# Reviewing a minibinder for aspartate 1-decarboxylase

A phenylalanine on a short, acidic helix marks this site on bacterial aspartate 1-decarboxylase. A second phenylalanine follows it in a loop, and nearby strands present lysines and arginines.

Target sequence: MLRAFLRSKIHRATVTHVDVEYEGSLSLDEDLMTAAGLWPFERIDVWNVSNGERFSTYIIRGEKGSRQVGVYGAAGRKVKVGDIIIIAAYAYLEDDEVEFFTPKIVLMEEGNRIGRVK

Starting minibinder, 63 residues: GEEEIRELLERLEREYGLEFSEEEVERYMAKFLQKAEELSPEELEEYMRKFAEVNARLFGARR

Co-folded model of the target and the binder:
């Protein structure tokens, strides 16, 4: 039986760019993508700690080392620059895979620096 | 012992293209040491290899 499990989470990233006029997506610094094991066009859920909003979108690759987190299109109406967000990705696991898996958690530091990865 | 299990984990990381953080390694080592109390060395290696296979599938290291 396949069940959905948290695969990866970026905890408390700061939104750096918002533009509702662009095609909908979330642009994520390539270094953050690598640390969290996230891929371009992967579906993600986003939880806005600052205002309580939640939305789903997909990732586009952002410039490596930029520390940018950009929210574009309709999702931009649910965030403001400076908001703190959580980005979560999920995977489907068979029952016999669950024992061998723990989610990858990236804890962000000020300025979107990568802190602990656990 | 612990050193042998850590060396095996490091080997599996290279084999499957995985990169675990220090904190992740500590958590996984605790789990493997606990399993080693009930598994033979051969059974433990099989267990750790399955662990590496699942993580490679989920994080794309071998896809």
């Amino acid at each position: 039986m396949l069940r959905a499990f948290l695969r990866s989470k970026i905890h408390r990233a700061t939104v750096t760019h918002v533009d509702v006029e662009y095609e909908g997506s979330l642009s994520l610094d390539e270094d953050l993508m690598t640390a969290a094991g996230l891929w371009p066009f992967e579906r993600i859920d986003v939880w806005n700690v600052s205002n309580g909003e939640r939305f789903s979108t997909y990732i586009i690759r952002g410039e490596k080392g930029s520390r940018q987190v950009g929210v574009y299109g309709a999702a931009g109406r649910k965030v403001k620059v400076g908001d703190i967000i959580i980005i979560a990705a999920y995977a489907y696991l068979e029952d016999d895979e669950v024992e061998f898996f723990t989610p990858k958690i990236v804890l962000m530091e000020e300025g979107n620096r990568i802190g602990r990865v656990k | 012992g612990e050193e042998e299990i850590r060396e095996l984990l490091e080997r599996l990381e290279r084999e499957y293209g995985l990169e675990f953080s220090e904190e992740e390694v500590e958590r996984y080592m605790a789990k493997f040491l606990q399993k080693a109390e009930e598994l033979s060395p051969e059974e433990l290696e099989e267990y750790m290899r399955k662990f590496a296979e699942v993580n490679a599938r989920l994080f794309g290291a071998r896809r």

That first ring is target Phe100, and the binder's third helix lies against it and Phe101. The binder's second helix runs from target Lys104, Arg116 and Lys118 at one end to target Glu99 at the other.

Structures and outcomes here are computed, not measured, and reflect how a model rates each variant's predicted interface. Each trial changes the reference, meaning the best binder so far, and is compared with it.

## 1. Positions 47 and 58

Changing Tyr47 to Phe and Leu58 to Phe, both in the third helix, has an essentially neutral predicted effect. Position 47 still rests against target Glu99 and Phe100, but without its hydroxyl it cannot hydrogen bond to Glu99. Phe58 adds target Ala91 to its neighbors and loses the backbone hydrogen bond to Arg7. Binder Arg27, Tyr28 and Phe51 gain contact with target Thr102. Gains and losses may cancel, and neither change is kept.

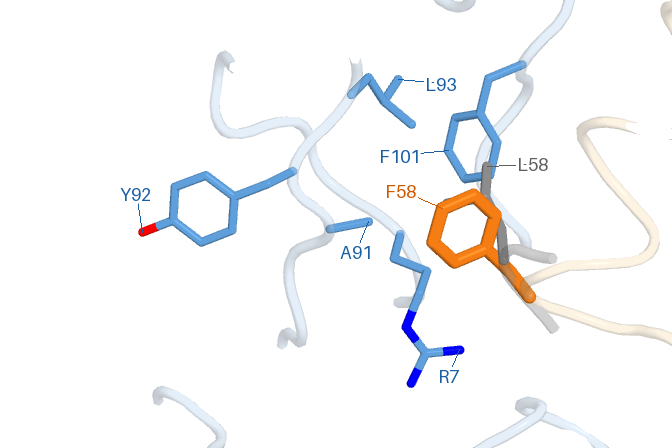
Leu58 to Phe, with the old side chain gray, the new one orange, and target Arg7, Ala91, Tyr92, Leu93 and Phe101 blue. Here and below, any dashes link polar atoms that lie close in one sampled model; the text goes by what most predictions agree on, which may be fewer bonds.

## 2. Positions 23 and 24

Glu23 to Val with Glu24 to Asn is disfavored by the calculation. In the reference, these second-helix glutamates form salt bridges with target Arg116 and Lys104 respectively, and both lie against Lys118. The model cannot place the variant reliably. Removing acids that face a basic patch is a plausible cause, though the two changes cannot be separated here.

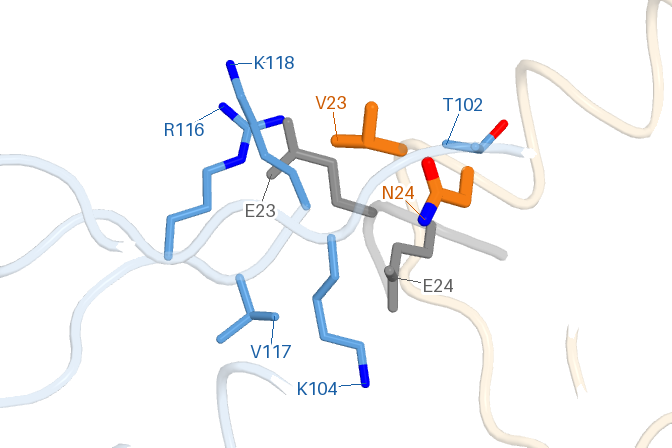
Glu23 to Val and Glu24 to Asn, with target Thr102, Lys104, Arg116, Val117 and Lys118.

## 3. Position 55

Asn55 to Asp makes the design less likely to bind, by the model. The asparagine, in the third helix, hydrogen bonds to the backbone of target Phe100. Aspartate has a similar shape but cannot donate to a backbone carbonyl, which may explain the result. The variant's placement is too uncertain to check this.

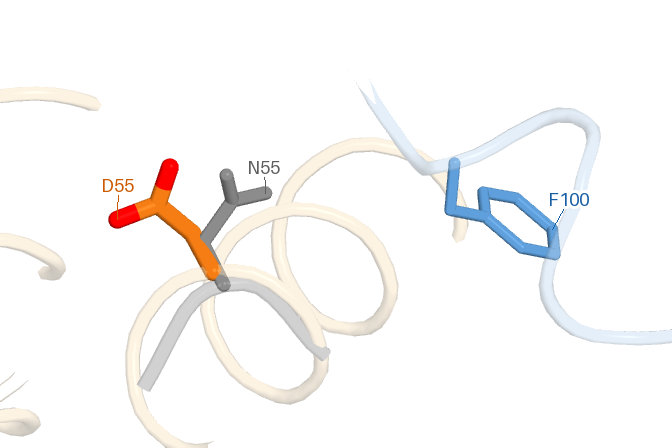
Asn55 to Asp beside target Phe100.

## 4. Position 57

For Arg57 to His, the predicted effect is negative. Arginine reaches from the third helix to form a salt bridge with target Glu97. Histidine, shorter and mostly uncharged, probably cannot replace that pairing, although no dependable complex emerges to show its contacts.

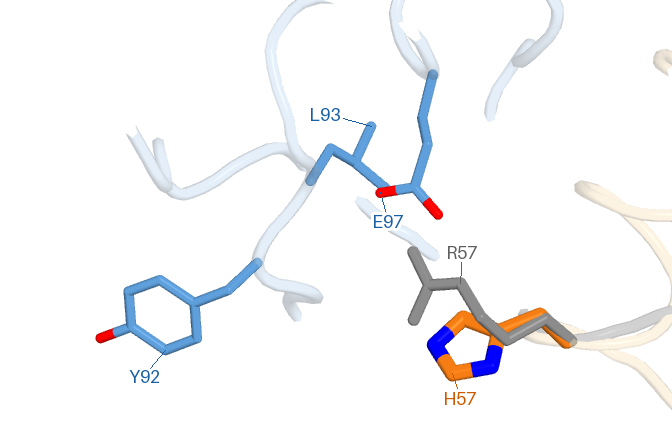
Arg57 to His with target Tyr92, Leu93 and Glu97.

## 5. Position 19

Glu19 to Gly is neither favored nor disfavored by the calculation. This loop position only grazes target Lys104 with either residue, so its acid seems to contribute little. The reference keeps Glu19.

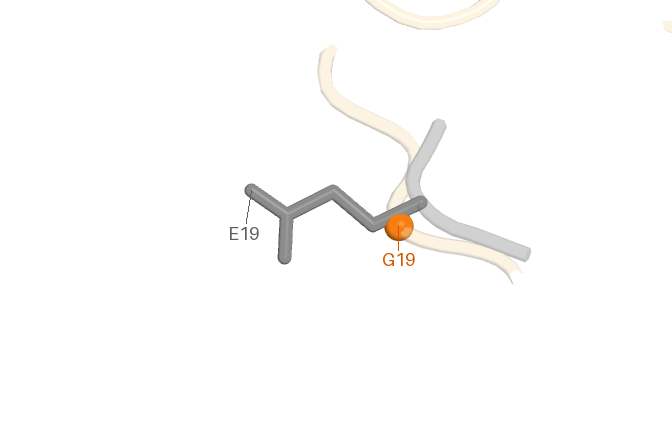
Glu19 to Gly, with no target residue close enough to draw.

## 6. Position 51

With Phe51 to Tyr, the design is about as likely to bind, by the model. Either ring lies against target Phe100 from the third helix, and binder Arg57 gains a hydrogen bond to the backbone of target Tyr92. The added hydroxyl appears tolerated without being useful, and the change is not retained.

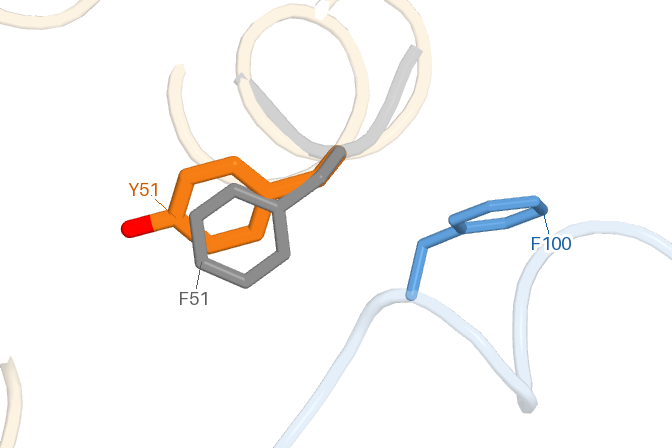
Phe51 to Tyr next to target Phe100.

## 7. Position 50

Lys50 to Arg has little predicted effect. Arginine preserves this third-helix position's contact with target Phe100 and adds a salt bridge to Asp96. A surface ion pair competes with water, which may be why the new bridge brings no evident gain. The starting design remains the reference.

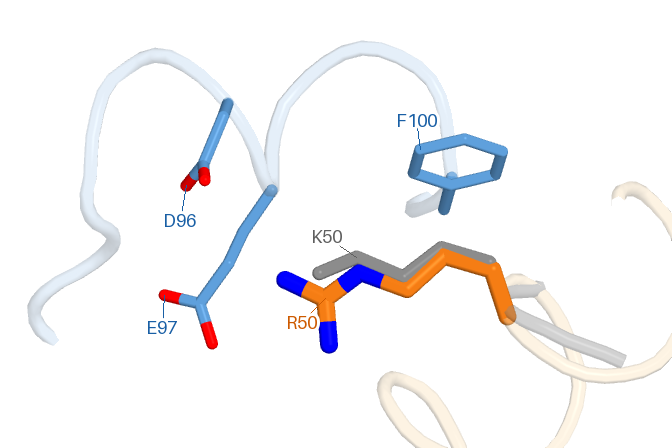
Lys50 to Arg with target Asp96, Glu97 and Phe100.

## 8. Positions 51 and 55

Phe51 to Thr together with Asn55 to Gln is favored by the calculation. The small threonine gives up most of the contact with target Phe100. Glutamine, a methylene longer than asparagine, moves its hydrogen bond from the backbone of target Phe100 to that of Thr102 and lies against Phe101. Binder Val54 also meets target Phe101, and binder Arg57 bonds to the backbone of target Tyr92.

Less bulk at 51 and more reach at 55 may let the helix settle differently, but neither change can be credited alone. Both enter the reference.

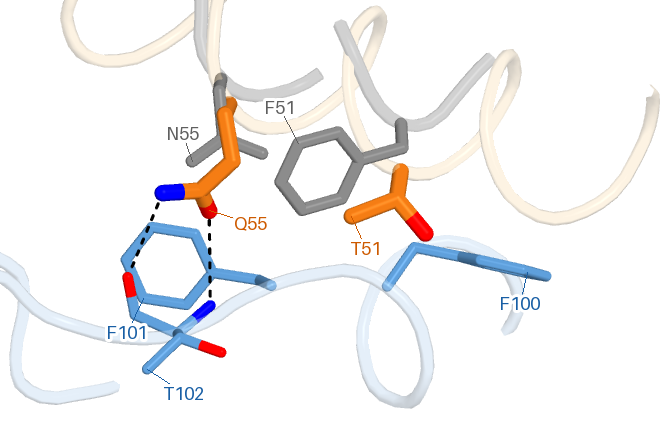
Phe51 to Thr and Asn55 to Gln, with target Phe100, Phe101 and Thr102.

## 9. Position 58

The predicted effect of Leu58 to Phe on its own is positive. Leucine contacts target Leu93 and Phe101, while the larger ring also covers Ala91 and Arg7 and keeps the backbone hydrogen bond to Arg7. Fuller packing of this largely nonpolar patch seems to outweigh the loss of binder Arg57's bond to target Tyr92.

Phe58 is carried forward. The neutral result in trial 1 could reflect either the accompanying change at 47 or the earlier residues at 51 and 55.

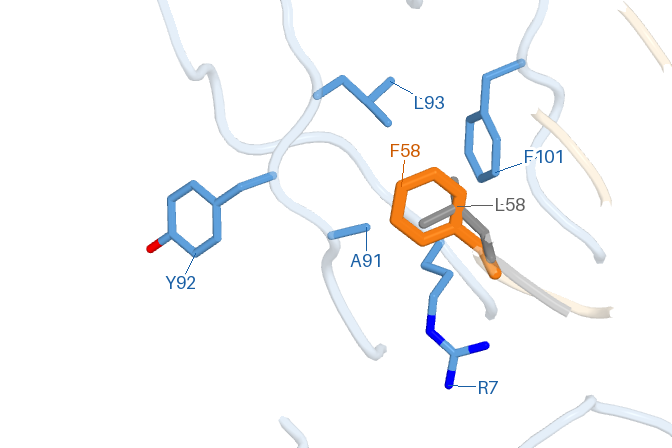
Leu58 to Phe among target Arg7, Ala91, Tyr92, Leu93 and Phe101.

## 10. Positions 31 and 35

Lys31 to Arg and Lys35 to Glu leave the design less likely to bind, by the model. Both second-helix lysines engage target Glu99, Lys31 by a hydrogen bond to its backbone and Lys35 by a salt bridge. Arg31 only brushes it, Glu35 finds no stable partner, and binder Tyr47 stops packing against it. Reversing a charge beside an acid is a likely cost, but the arginine may share responsibility.

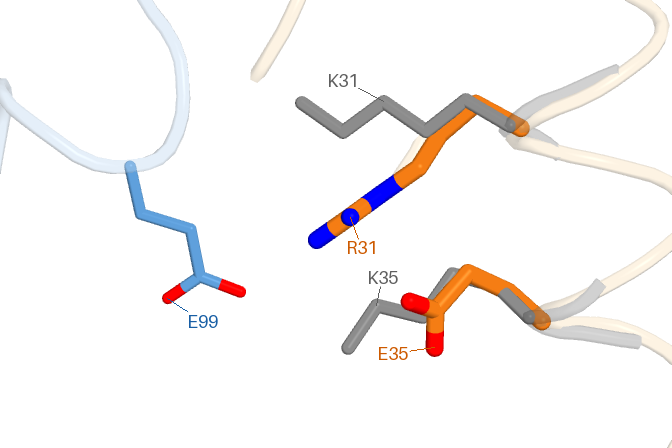
Lys31 to Arg and Lys35 to Glu near target Glu99.

## 11. Position 24

Glu24 to Phe is strongly disfavored by the calculation. The salt bridge to target Lys104 and the contact with Lys118 disappear, and the ring lies on Thr102 instead. Binder Tyr28 also engages that threonine, while binder Ser21 loses its packing against target Val117. The new contacts appear to be poor compensation for a well-placed charge.

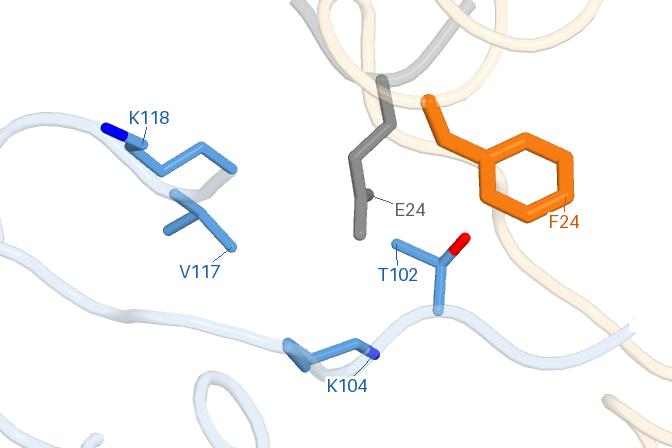
Glu24 to Phe with target Thr102, Lys104, Val117 and Lys118.

## 12. Position 23

Glu23 to Lys has a negative predicted effect. The side chain still touches target Lys118, but a positive charge now sits near target Arg116 where there was a salt bridge. Since the packing survives, charge is the likely explanation.

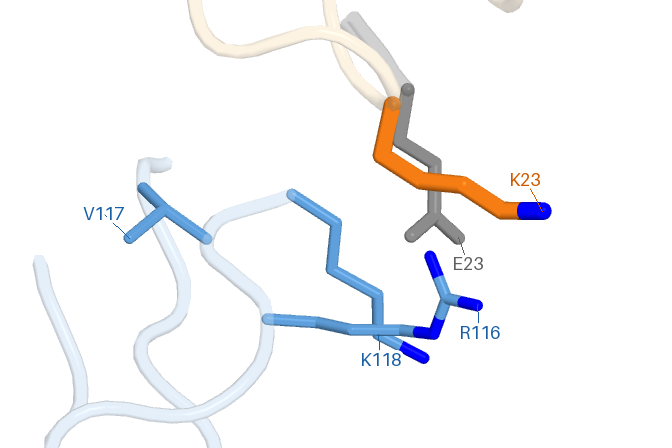
Glu23 to Lys with target Arg116, Val117 and Lys118.

## 13. Position 51

After Thr51 to Asn, the model rates the design less likely to bind. Both residues make only glancing contact with target Phe100, so the contacts do not explain the difference. Thr51 stays.

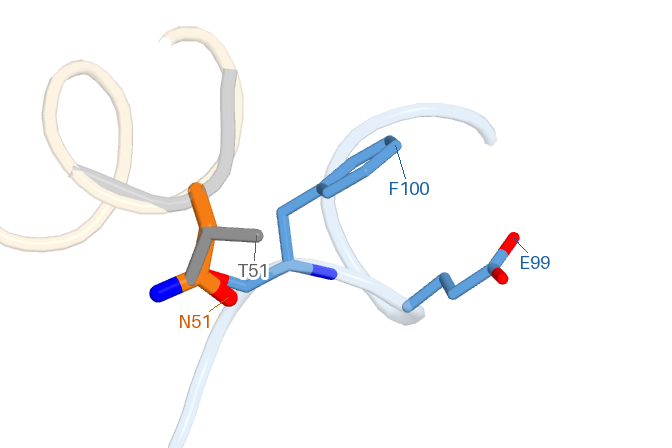
Thr51 to Asn near target Glu99 and Phe100.

## 14. Position 24

Glu24 to Lys is disfavored by the calculation. Lysine stays against target Lys118 and hydrogen bonds to Thr102 and the backbone of Pro103, but the bridge to Lys104 is gone. Elsewhere, binder Tyr28 bonds to target Thr102, binder Arg27 comes near the like charge of target Lys118, and binder Phe59 leaves target Gly37. Extra hydrogen bonds apparently cannot offset the charge mismatch.

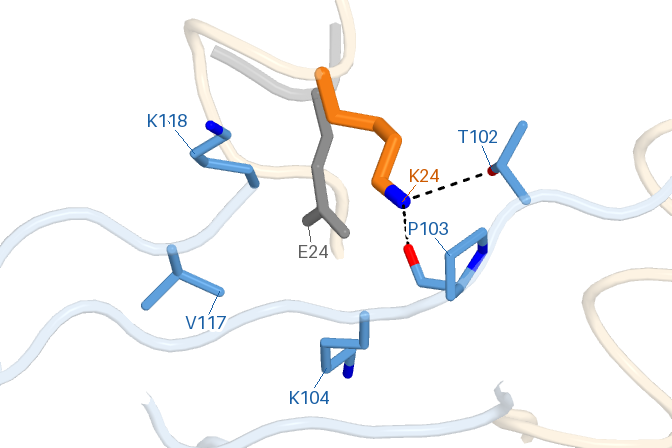
Glu24 to Lys with target Thr102, Pro103, Lys104, Val117 and Lys118.

## 15. Position 24

For Glu24 to Tyr, the predicted effect is strongly negative. Like phenylalanine, tyrosine trades target Lys104 and Lys118 for packing on Thr102, and binder Ser21 no longer rests against target Val117. Binder Tyr28 gains a hydrogen bond to target Thr102 and binder Gln55 gains contact with target Phe101. Both rings fare worse than lysine, suggesting that bulk adds to the cost of the lost bridge.

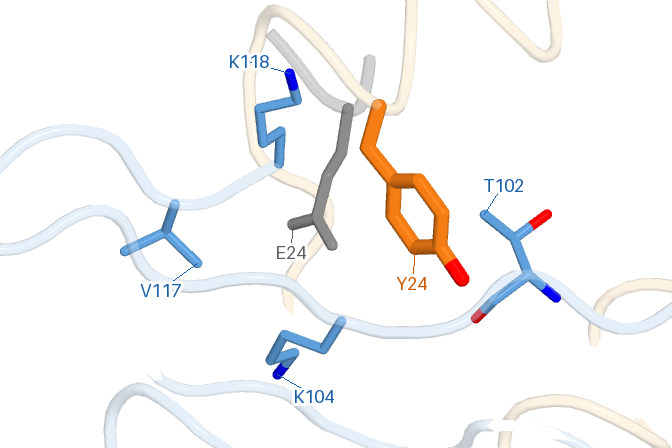
Glu24 to Tyr with target Thr102, Lys104, Val117 and Lys118.

## 16. Position 24

Glu24 to Asp makes binding less likely, by the model. The charge is conserved, yet the shorter side chain forms no bridge to target Lys104 and scarcely reaches Lys118. Binder Ser21 again loses its packing on target Val117. This position seems to need glutamate's length as well as its charge.

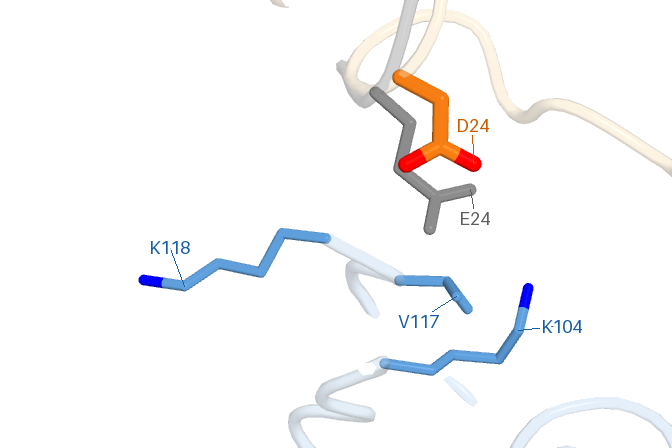
Glu24 to Asp with target Lys104, Val117 and Lys118.

## 17. Position 27

Arg27 to Asn is favored by the calculation. In the reference, this second-helix arginine only skims target Thr102, Pro103 and Lys118, and asparagine retains just a faint contact with Lys118. No new interaction accounts for the gain, though removing a positive charge near the target's basic patch may ease repulsion. Asn27 joins the reference.

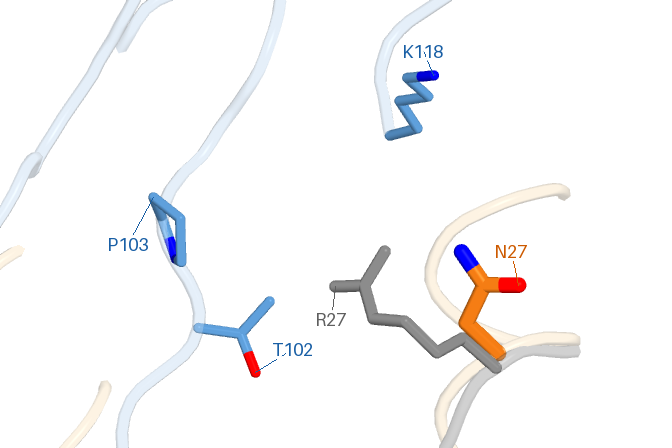
Arg27 to Asn near target Thr102, Pro103 and Lys118.

## 18. Position 24

Glu24 to Tyr, now alongside Asn27, makes the design far less likely to bind, by the model. Tyrosine lies against target Thr102 and Lys118 and bonds to the Thr102 backbone, but gives up the Lys104 bridge and the Val117 contact. Binder Tyr28 and Gln55 gain packing, while binder Phe58 loses its backbone hydrogen bond to target Arg7. The preference for glutamate evidently persists without the neighboring arginine.

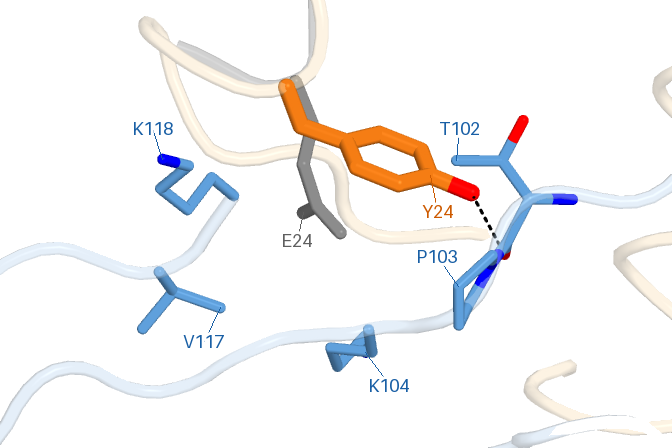
Glu24 to Tyr with target Thr102, Pro103, Lys104, Val117 and Lys118.

## 19. Position 28

The predicted effect of Tyr28 to Phe is about neutral. This second-helix ring goes from grazing target Thr102 to resting on it, and binder Gln55 also packs there, while binder Phe59 loses target Gly37. These small shifts may balance out, and the reference keeps Tyr28.

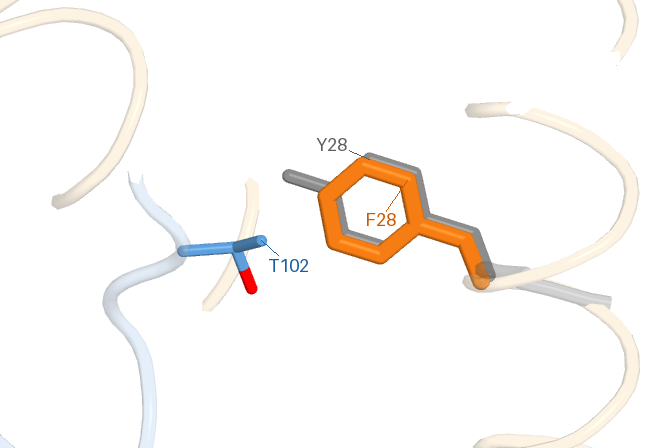
Tyr28 to Phe beside target Thr102.

## The resulting design

The best design combines Arg27 to Asn, Phe51 to Thr, Asn55 to Gln and Leu58 to Phe. By the model, it is far more likely to bind than the starting design, and its interface is predicted with confidence.

Final sequence: GEEEIRELLERLEREYGLEFSEEEVENYMAKFLQKAEELSPEELEEYMRKTAEVQARFFGARR

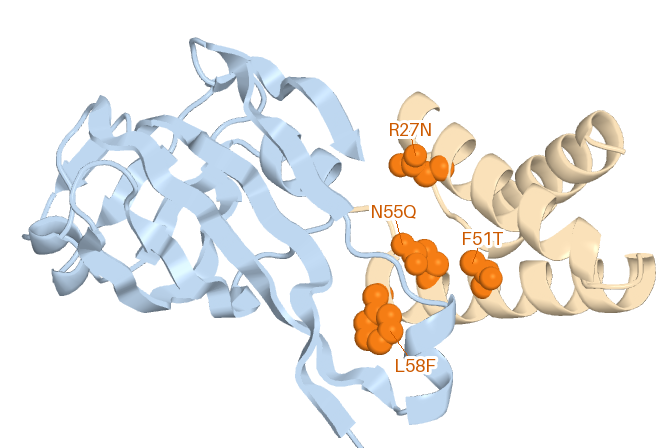
The whole final complex, with the target pale blue, the binder pale orange and the side chains that differ from the start as orange spheres.

## What this target wants from a binder

At the target's basic patch, the predictions favor glutamates at binder positions 23 and 24, paired with target Arg116 and Lys104, next to binder Ser21's hydrogen bond to the backbone of target Val117. They disfavor lysine at either position, the shorter aspartate at 24 and, most strongly, phenylalanine or tyrosine at 24. At nearby position 27, neutral asparagine is preferred to arginine.

Along the target's acidic helix, the favored charges reverse. Binder Lys31, Lys35 and Tyr47 engage target Glu99, and binder Arg57 pairs with target Glu97. The calculation argues against histidine at 57, and against arginine at 31 combined with glutamate at 35.

Around target Phe100 and Phe101, binder Tyr47, Lys50, Val54 and Phe59 supply packing. The predictions favor phenylalanine at 58, covering target Arg7, Ala91, Leu93 and Phe101. They also favor threonine at 51 together with glutamine at 55, whose amide reaches the backbone of target Thr102. Asparagine at 51 and aspartate at 55 are each disfavored where tried. Extra contacts alone are a poor guide to predicted binding, especially when they come at the expense of an existing salt bridge.